The starting design is a nanobody (VHH) modelled against a GLPGLI family protein from Parabacteroides. Every structure and outcome here is a computed prediction, untested by experiment.

Target: MKYQITFIIFLISLITETGYAQRKSIYLLDDFTQGVVLMKNGAKTNALLNYDGSNRKMKFKQQDEIMILTNTQAIDTVFIASHKFIPYSRNFLEVVEMPNGNLYINWSLRELYKGRQGAYGYANQSTTTTSINTSFYNKGYYKVENPDIMEEINDNDYWFFRTDKPVKFRNEKSLLKLFPGKEELIRIYIKEHNINMKNPEQVIELSNYCMGL

Starting binder: EVQLVESGGGVVQPGGSLRLSCAASGFTFSKYNMYWYRQAAGIERELIASIFTKGLADYVKSVKGRFTISRDNSENTMYLQMNSLRAEDTGLYYCAKLNPELPYSRGLSPDDYYYWGQGTLVTVSS

The two are predicted to dock like this:
């Protein structure tokens, strides 16, 4: 039985395939974690929350069932452990407070197939022509799955909310455009600190440096 | 209950050093970003250093190169090593963490969303 979450305005969120096929969920946090949904009217609700960065959905767990947090225009802020999220457009941005200013992250997570690992186990199941069902609990020596090698990739957009307009970047080129007159300093910093723009923590470090120029 | 207890403040001459500690309890320390703020008389608290759960450290421009933030997750303690101290570093130093269970929120101000310690006083004078 699904509890109505304390947000009556969310009614029963229909968890369906969105349009066609939903991507495999890649969550920002290791586990669904106790957090708070703050509504614009001041109401608050505790929930077990996580952010699905591959489908860009805020999700909560109720009675072991995962549901999508909807009606985002009524939400002020979502807090999950050390993470703070605000609605923006149809998604959520994580707000990262840094000493020289705030960075806003539009998380976009996906997996990249790198190939099949040539691990020890697959050599033992060379009976591929007979393996109609080779998964899991097989008899004897032929039960090993060959794991695919997957790499998790961050394809985030990052934002500064400047007084006159929001601005965004996703790579070095677009970041440099936001800091005219400071491009060489930023390039030197990137080189000296070996910044990888696909690593969110390194982007946070770089962003704090840029905002302190 | 969440508790943050700062220590290590004191009186020091310009150019001197101090090491501040923030002992934390009542939450899973390793899962939270931790922050050092300072407050000079008559002005708002300012964020001067942050340390993320995976160890990334960020600093405000005025302390970068002189201060080093660190954490020891096994001891639930955050540190601030302050070197080359200047008179303008005088103030109350607070450690902070996000408090998602606030009874009421009015926006995105850290004062509204953080647990704070009581502070430790740093005085830099000749």
């Amino acid at each position: 039985m699904k509890y109505q979450i304390t947000f009556i305005i969310f009614l029963i969120s229909l968890i369906t395939e969105t349009g066609y096929a939903q991507r495999k969920s890649i969550y920002l946090l290791d586990d669904f974690t106790q957090g708070v949904v703050l509504m614009k009217n001041g109401a608050k609700t505790n929930a077990l929350l996580n952010y699905d960065g591959s489908n860009r959905k805020m999700k909560f767990k109720q009675q072991d069932e995962i549901m999508i947090l909807t009606n985002t225009q009524a939400i002020d802020t979502v807090f999950i452990a050390s993470h703070k999220f605000i609605p923006y457009s149809r998604n959520f941005l994580e707000v990262v407070e840094m000493p020289n200013g705030n960075l806003y992250i539009n998380w976009s997570l996906r997996e990249l197939y790198k190939g099949r690992q040539g691990a020890y186990g697959y050599a033992n199941q060379s009976t591929t022509t007979t393996s109609i069902n080779t998964s899991f609990y097989n008899k004897g020596y032929y039960k090993v799955e060959n794991p695919d090698i997957m790499e998790e990739i961050n394809d985030n957009d990052y934002w500064f909310f400047r007084t006159d307009k929001p601005v965004k970047f996703r790579n070095e080129k677009s970041l440099l455009k936001l800091f005219p007159g400071k491009e060489e300093l930023i390039r030197i910093y990137i080189k000296e600190h070996n910044i990888n723009m696909k690593n969110p923590e390194q982007v946070i470090e770089l962003s704090n440096y840029c905002m302190g120029l | 209950e969440v508790q943050l207890v700062e220590s290590g403040g004191g009186v020091v001459q310009p150019g001197g050093s101090l090491r501040l500690s923030c002992a934390a309890s009542g939450f899973t320390f390793s899962k939270y970003n931790m922050y050092w703020y300072r407050q000079a008389a008559g002005i708002e608290r300012e964020l001067i250093a942050s340390i993320f759960t995976k160890g990334l450290a960020d600093y405000v421009k005025s302390v970068k190169g002189r201060f080093t933030i660190s954490r020891d997750n096994s001891e639930n303690t955050m540190y601030l090593q302050m070197n080359s101290l200047r008179a303008e570093d005088t103030g109350l130093y607070y450690c902070a963490k996000l408090n998602p269970e606030l009874p009421y929120s009015r926006g995105l101000s850290p004062d509204d969303y953080y647990y704070w310690g009581q502070g430790t006083l740093v005085t830099v004078s000749s």

Numbering is sequential along each chain, not by an antibody scheme. The binder's CDR2 lies against a target helix bearing Glu201, Ile204, Glu205 and Asn208, while framework Leu47 rests on target Met98 and Pro99. CDR1 meets the target loop at Ala81 and Ser82. CDR3 covers target Phe79 and hydrogen-bonds to Lys44 and Glu97, all on strands. Each variant is made from, and compared with, the baseline: the best design so far.

## Variant 1

Problem: Does Tyr32→Ser + Phe52→Arg improve or worsen predicted binding?

Solution: It improves it greatly, and both mutations enter the baseline. Phe52 lies against target Val96 and Ile204; arginine keeps the Ile204 contact and adds a salt bridge to Glu201, plausibly suiting a partly greasy, partly acidic patch. Ser32 gives up most of tyrosine's contact with target Ala81 and Ser82. This comparison cannot separate the two effects.

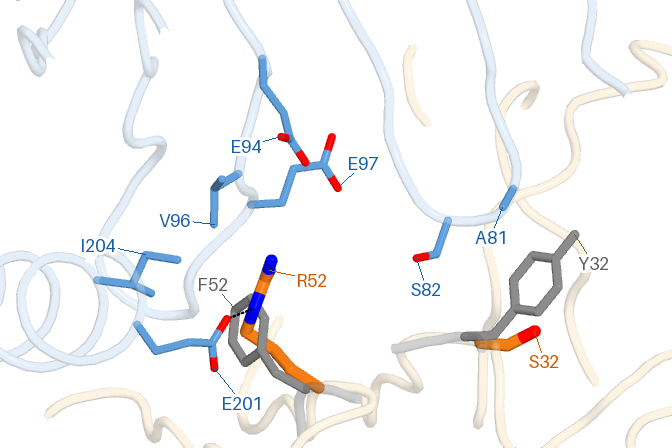
Tyr32→Ser + Phe52→Arg, with old side chains gray, new ones orange, and target residues including Ser82, Glu201 and Ile204 blue. Dashes in these pictures mark polar contacts in a single prediction; only those that persist from model to model count as bonds in the text.

## Variant 2

Problem: If Asp58→Tyr + Tyr114→Lys goes into the binder, is the modelled complex more or less stable?

Solution: Far less stable, with no reliable placement. Lysine replaces a ring that touches and hydrogen-bonds to target Glu97, while Tyr58 may crowd the space by target Pro99 and Asn208. Either could be responsible.

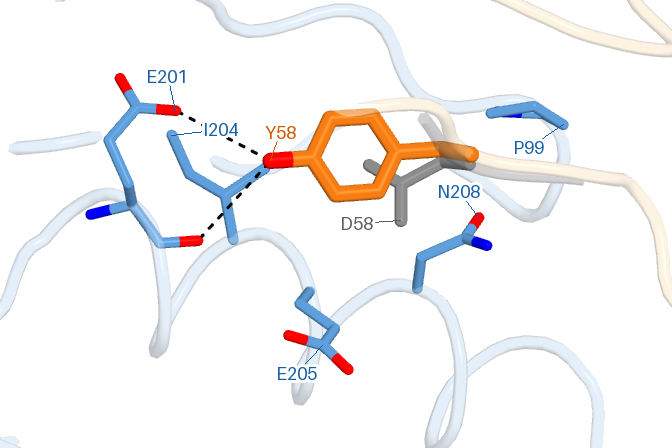
Asp58→Tyr near target Pro99 and Asn208.

## Variant 3

Problem: Would Asp58→Glu + Leu102→Asp + Tyr113→Arg be expected to bind less well than the baseline?

Solution: Yes, much less well. Glu58 hydrogen-bonds to target Asn208 and Asp102 forms a salt bridge with target Lys44. However, Leu102 and Tyr113 no longer cover target Phe79, and the polar gains may not repay that hydrophobic loss.

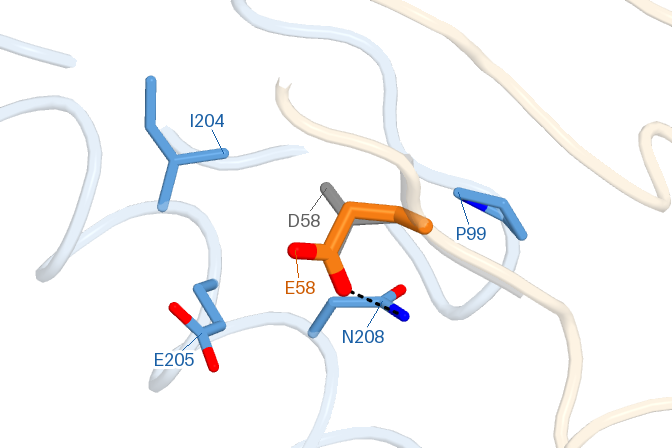
Asp58→Glu beside target Pro99, Glu205 and Asn208.

## Variant 4

Problem: Is Lys31→Arg + Arg52→Lys likely to strengthen binding?

Solution: No, predicted binding is far weaker, and the binder's position becomes uncertain. Both mutations preserve charge. Lys31 only grazes target Ser82, so suspicion falls on position 52, where lysine may not reproduce arginine's geometry against target Glu201.

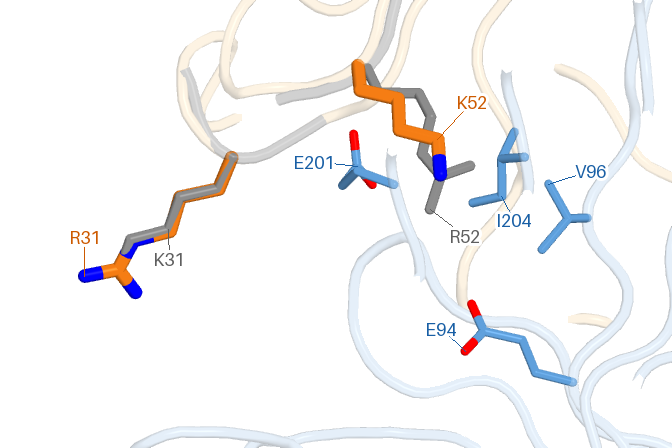
Lys31→Arg + Arg52→Lys laid onto the earlier pose, near target Glu201 and Ile204.

## Variant 5

Problem: Does Tyr104→Ser improve or worsen computed binding?

Solution: It improves it and joins the baseline. Tyrosine has no consistent target contact, whereas serine brushes target Lys44, and neighbouring binder Pro103 gains a backbone hydrogen bond to that lysine. The smaller side chain may help this loop settle.

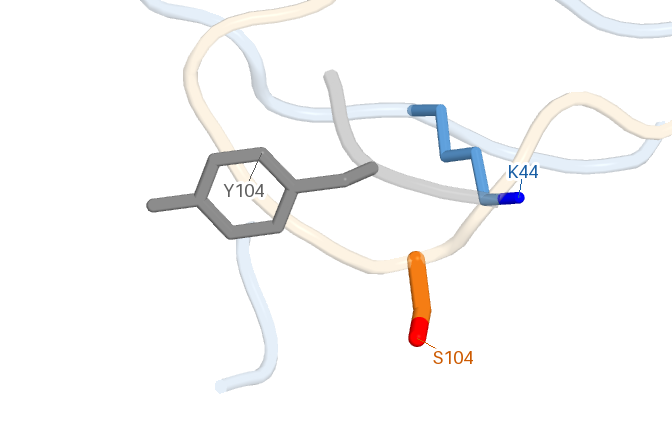
Tyr104→Ser near target Lys44, with the old binder laid onto the new pose.

## Variant 6

Problem: With Asn33→Pro + Leu108→Asp + Tyr113→Phe, is the predicted complex more or less stable?

Solution: Far less stable, and no dependable arrangement emerges. Proline may distort CDR1 near target Ser82, aspartate puts charge where leucine meets target Leu38, and phenylalanine removes the hydroxyl from a ring touching target Phe79. Their individual costs are unknown.

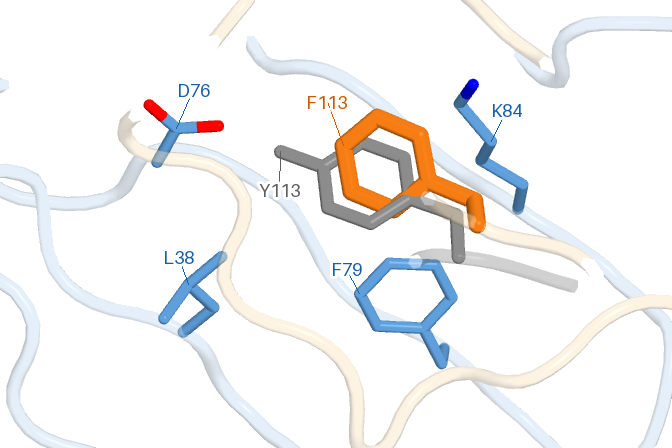
Tyr113→Phe near target Leu38 and Phe79.

## Variant 7

Problem: Would Leu98→Trp be predicted to bind less well than the baseline?

Solution: Yes, by a wide margin. Tryptophan still touches target Phe79 and Ser82, exchanging His83 for Lys84. But binder Glu101 and Pro103 lose backbone hydrogen bonds to target Lys44, and binder Leu108 leaves target Leu38. The larger ring probably displaces CDR3.

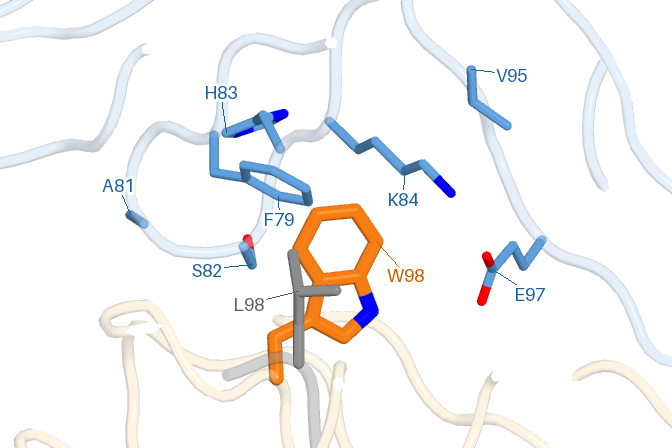
Leu98→Trp among target Phe79, Ser82, His83 and Lys84.

## Variant 8

Problem: Is Arg52→Asn + Ser104→Trp + Tyr114→Val likely to strengthen binding?

Solution: No, modelled binding weakens sharply, leaving no trustworthy pose. Asparagine cannot keep the salt bridge to target Glu201, valine cannot supply tyrosine's hydrogen bond to target Glu97, and tryptophan adds bulk near target Lys44. Several losses may combine.

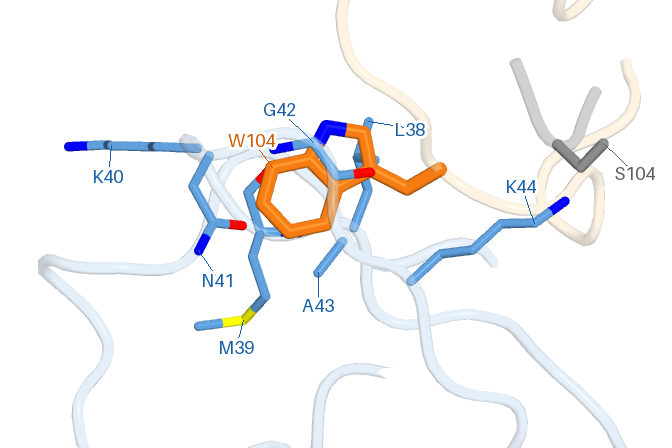
Ser104→Trp laid onto the earlier pose, beside target Leu38 through Lys44.

## Variant 9

Problem: Does Pro100→Arg improve or worsen predicted binding?

Solution: It worsens it greatly, and the binder cannot be placed reliably. Proline lightly touches target Val36, Phe79 and Ala81, a nonpolar patch that may accommodate a long, charged side chain poorly.

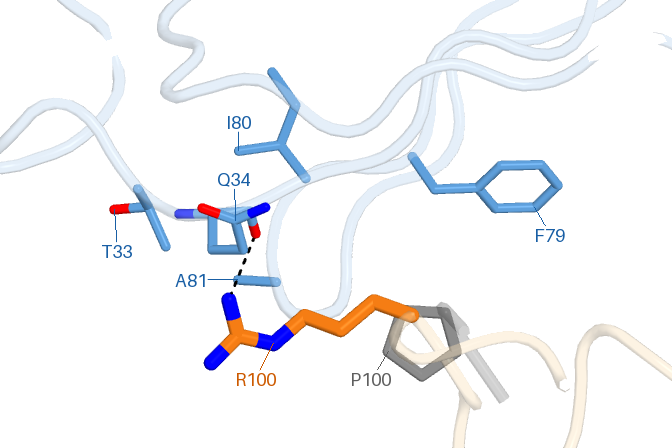
Pro100→Arg near target Gln34, Phe79 and Ala81.

## Variant 10

Problem: If the binder takes Lys54→Phe + Glu101→Met, is the computed complex more or less stable?

Solution: Much less stable, and the pose shifts. Lys54 skims target Glu201, but phenylalanine instead meets target Ile86, Tyr104 and Phe161. Binder positions 101 and 102 both lose their backbone hydrogen bonds to target Lys44. The new hydrophobic contacts apparently do not compensate.

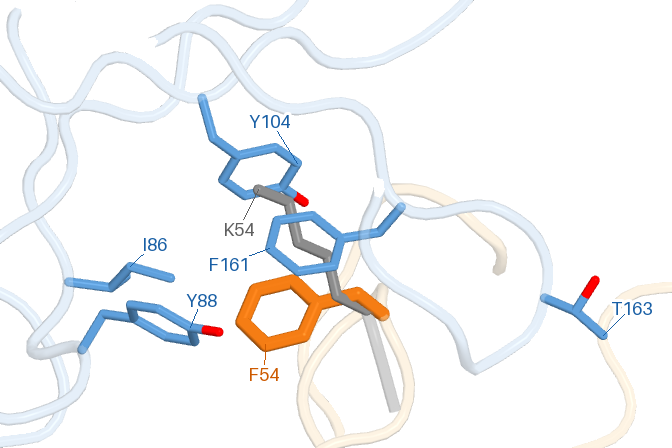
Lys54→Phe near target Ile86, Tyr104 and Phe161, with the old binder laid onto the new pose.

## Variant 11

Problem: Would Tyr113→Arg be expected to bind less well than the baseline?

Solution: Yes, less well. Tyrosine rests against target Phe79. Arginine trades that for a salt bridge with target Glu97, but also sits near positively charged target Lys84, and binder Pro103 loses its bond to target Lys44. Repulsion and lost packing probably outweigh the gain.

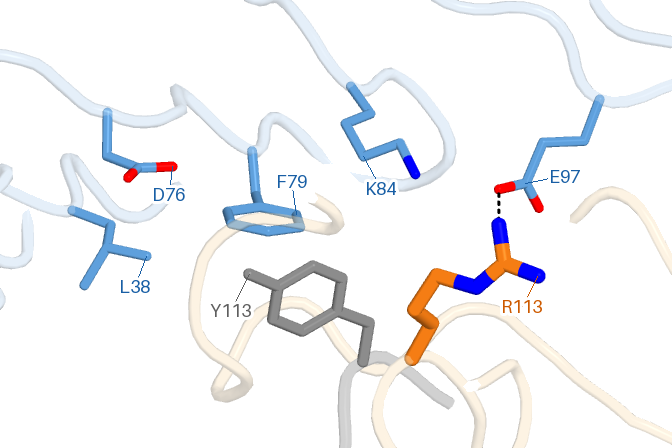
Tyr113→Arg among target Phe79, Lys84 and Glu97.

## Variant 12

Problem: Is Arg52→Leu likely to strengthen binding?

Solution: No, predicted binding falls steeply, with no convincing pose. Leucine could in principle touch target Ile204 but cannot pair with Glu201. This single mutation shows that Arg52 matters in the baseline, probably through its reach and salt bridge.

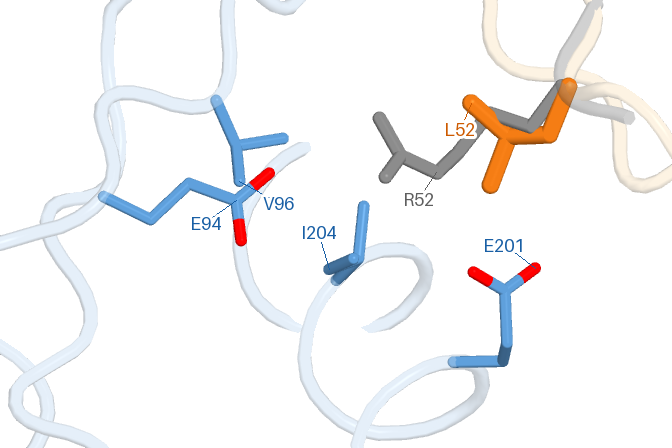
Arg52→Leu laid onto the earlier pose, near target Glu201 and Ile204.

## Variant 13

Problem: Does Pro100→Trp improve or worsen modelled binding?

Solution: It worsens it. Tryptophan turns proline's light contacts into fuller packing against target Gln34, Gly35, Val36, Phe79 and Ala81. Elsewhere, however, binder Tyr59 and Glu101 lose backbone hydrogen bonds to target Asn100 and Lys44, respectively, and binder Leu108 leaves target Leu38. Bulk here seems to compromise the wider fit.

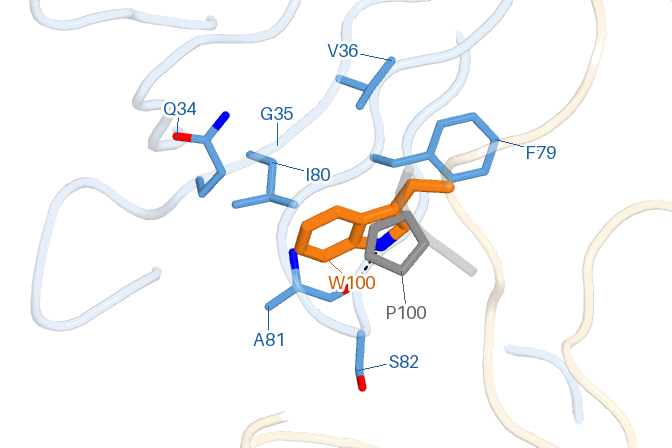
Pro100→Trp beside target Val36, Phe79 and Ala81.

## Variant 14

Problem: With Asn33→Leu + Arg52→Lys + Lys54→Ala, is the predicted complex more or less stable?

Solution: Far less stable, with the placement unresolved. Asn33 and Lys54 make only glancing contacts with target Ser82 and Glu201. Replacing the salt-bridging Arg52 is the likeliest cause, as in variant 4, though neither variant isolates it.

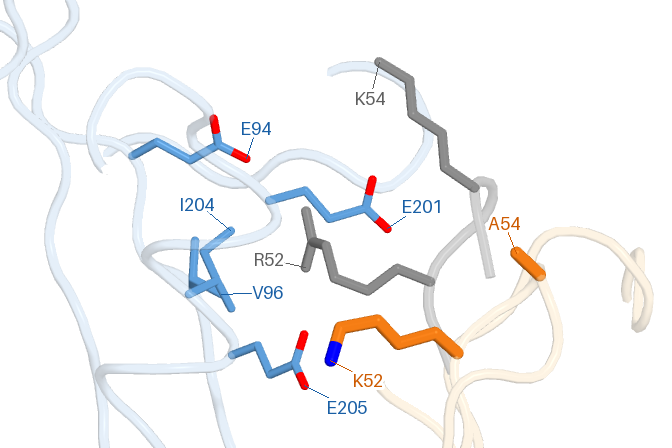
Arg52→Lys + Lys54→Ala near target Glu201, Ile204 and Glu205.

## Variant 15

Problem: Would Asp58→Leu + Pro100→Gly + Ser104→Tyr be expected to bind less well than the baseline?

Solution: No, it is predicted to bind better, and all three mutations are kept. Leu58 retains aspartate's contacts with target Pro99 and Asn208 and adds Met98, a plausible hydrophobic match. Gly100 and the restored Tyr104 touch the target only lightly. Binder Asn33 and Arg52 gain packing against target Ser82 and Glu201, respectively, while binder Glu101 loses its bond to target Lys44. No single mutation can take the credit.

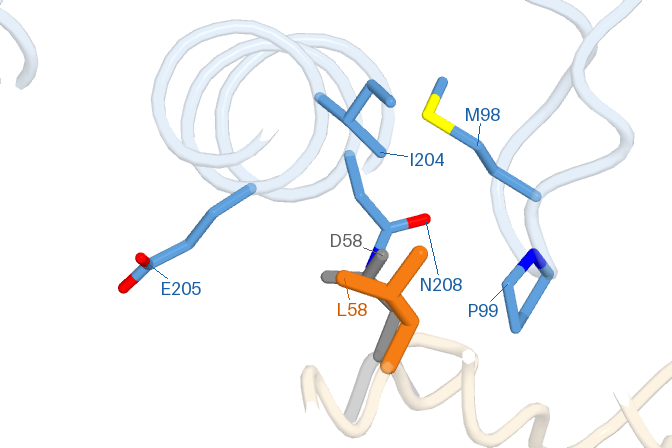
Asp58→Leu beside target Met98, Pro99 and Asn208.

## What the predictions favor

Variant 15 ranks best overall, far above the start, from which it differs by Tyr32→Ser + Phe52→Arg + Asp58→Leu + Pro100→Gly.

Final binder: EVQLVESGGGVVQPGGSLRLSCAASGFTFSKSNMYWYRQAAGIERELIASIRTKGLALYVKSVKGRFTISRDNSENTMYLQMNSLRAEDTGLYYCAKLNGELPYSRGLSPDDYYYWGQGTLVTVSS

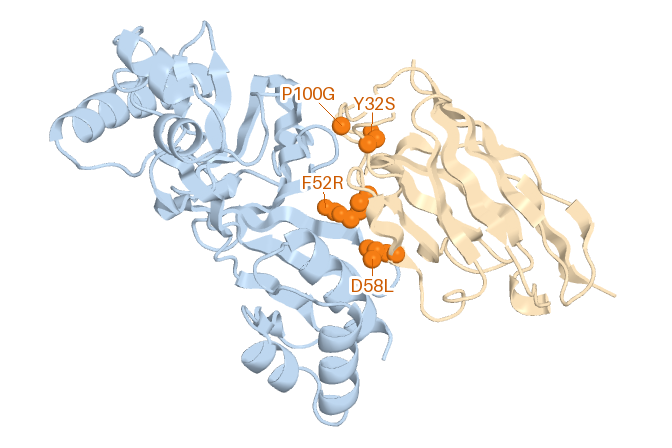
The final complex, with the target pale blue, the binder pale orange, and side chains that differ from the start as orange spheres.

Along the target helix, the predictions favor arginine at binder position 52, pairing with target Glu201 and lying against Ile204. Binder Leu47, Leu56 and Leu58 supply nonpolar packing around target Met98, Pro99 and Ile204, although Leu58's benefit is not isolated. The backbone of binder Tyr59 hydrogen-bonds to target Asn100 and Asn208.

Across the strands, they favor hydrophobic cover for target Phe79 from binder Leu98, Leu102 and Tyr113, a hydrogen bond from binder Tyr114 to target Glu97, and a CDR3 backbone that reaches target Lys44. They disfavor replacing Arg52, tryptophan at binder position 98, large side chains at 100 and arginine at 113. A new contact tends not to pay when it disrupts those already holding CDR3 against the target.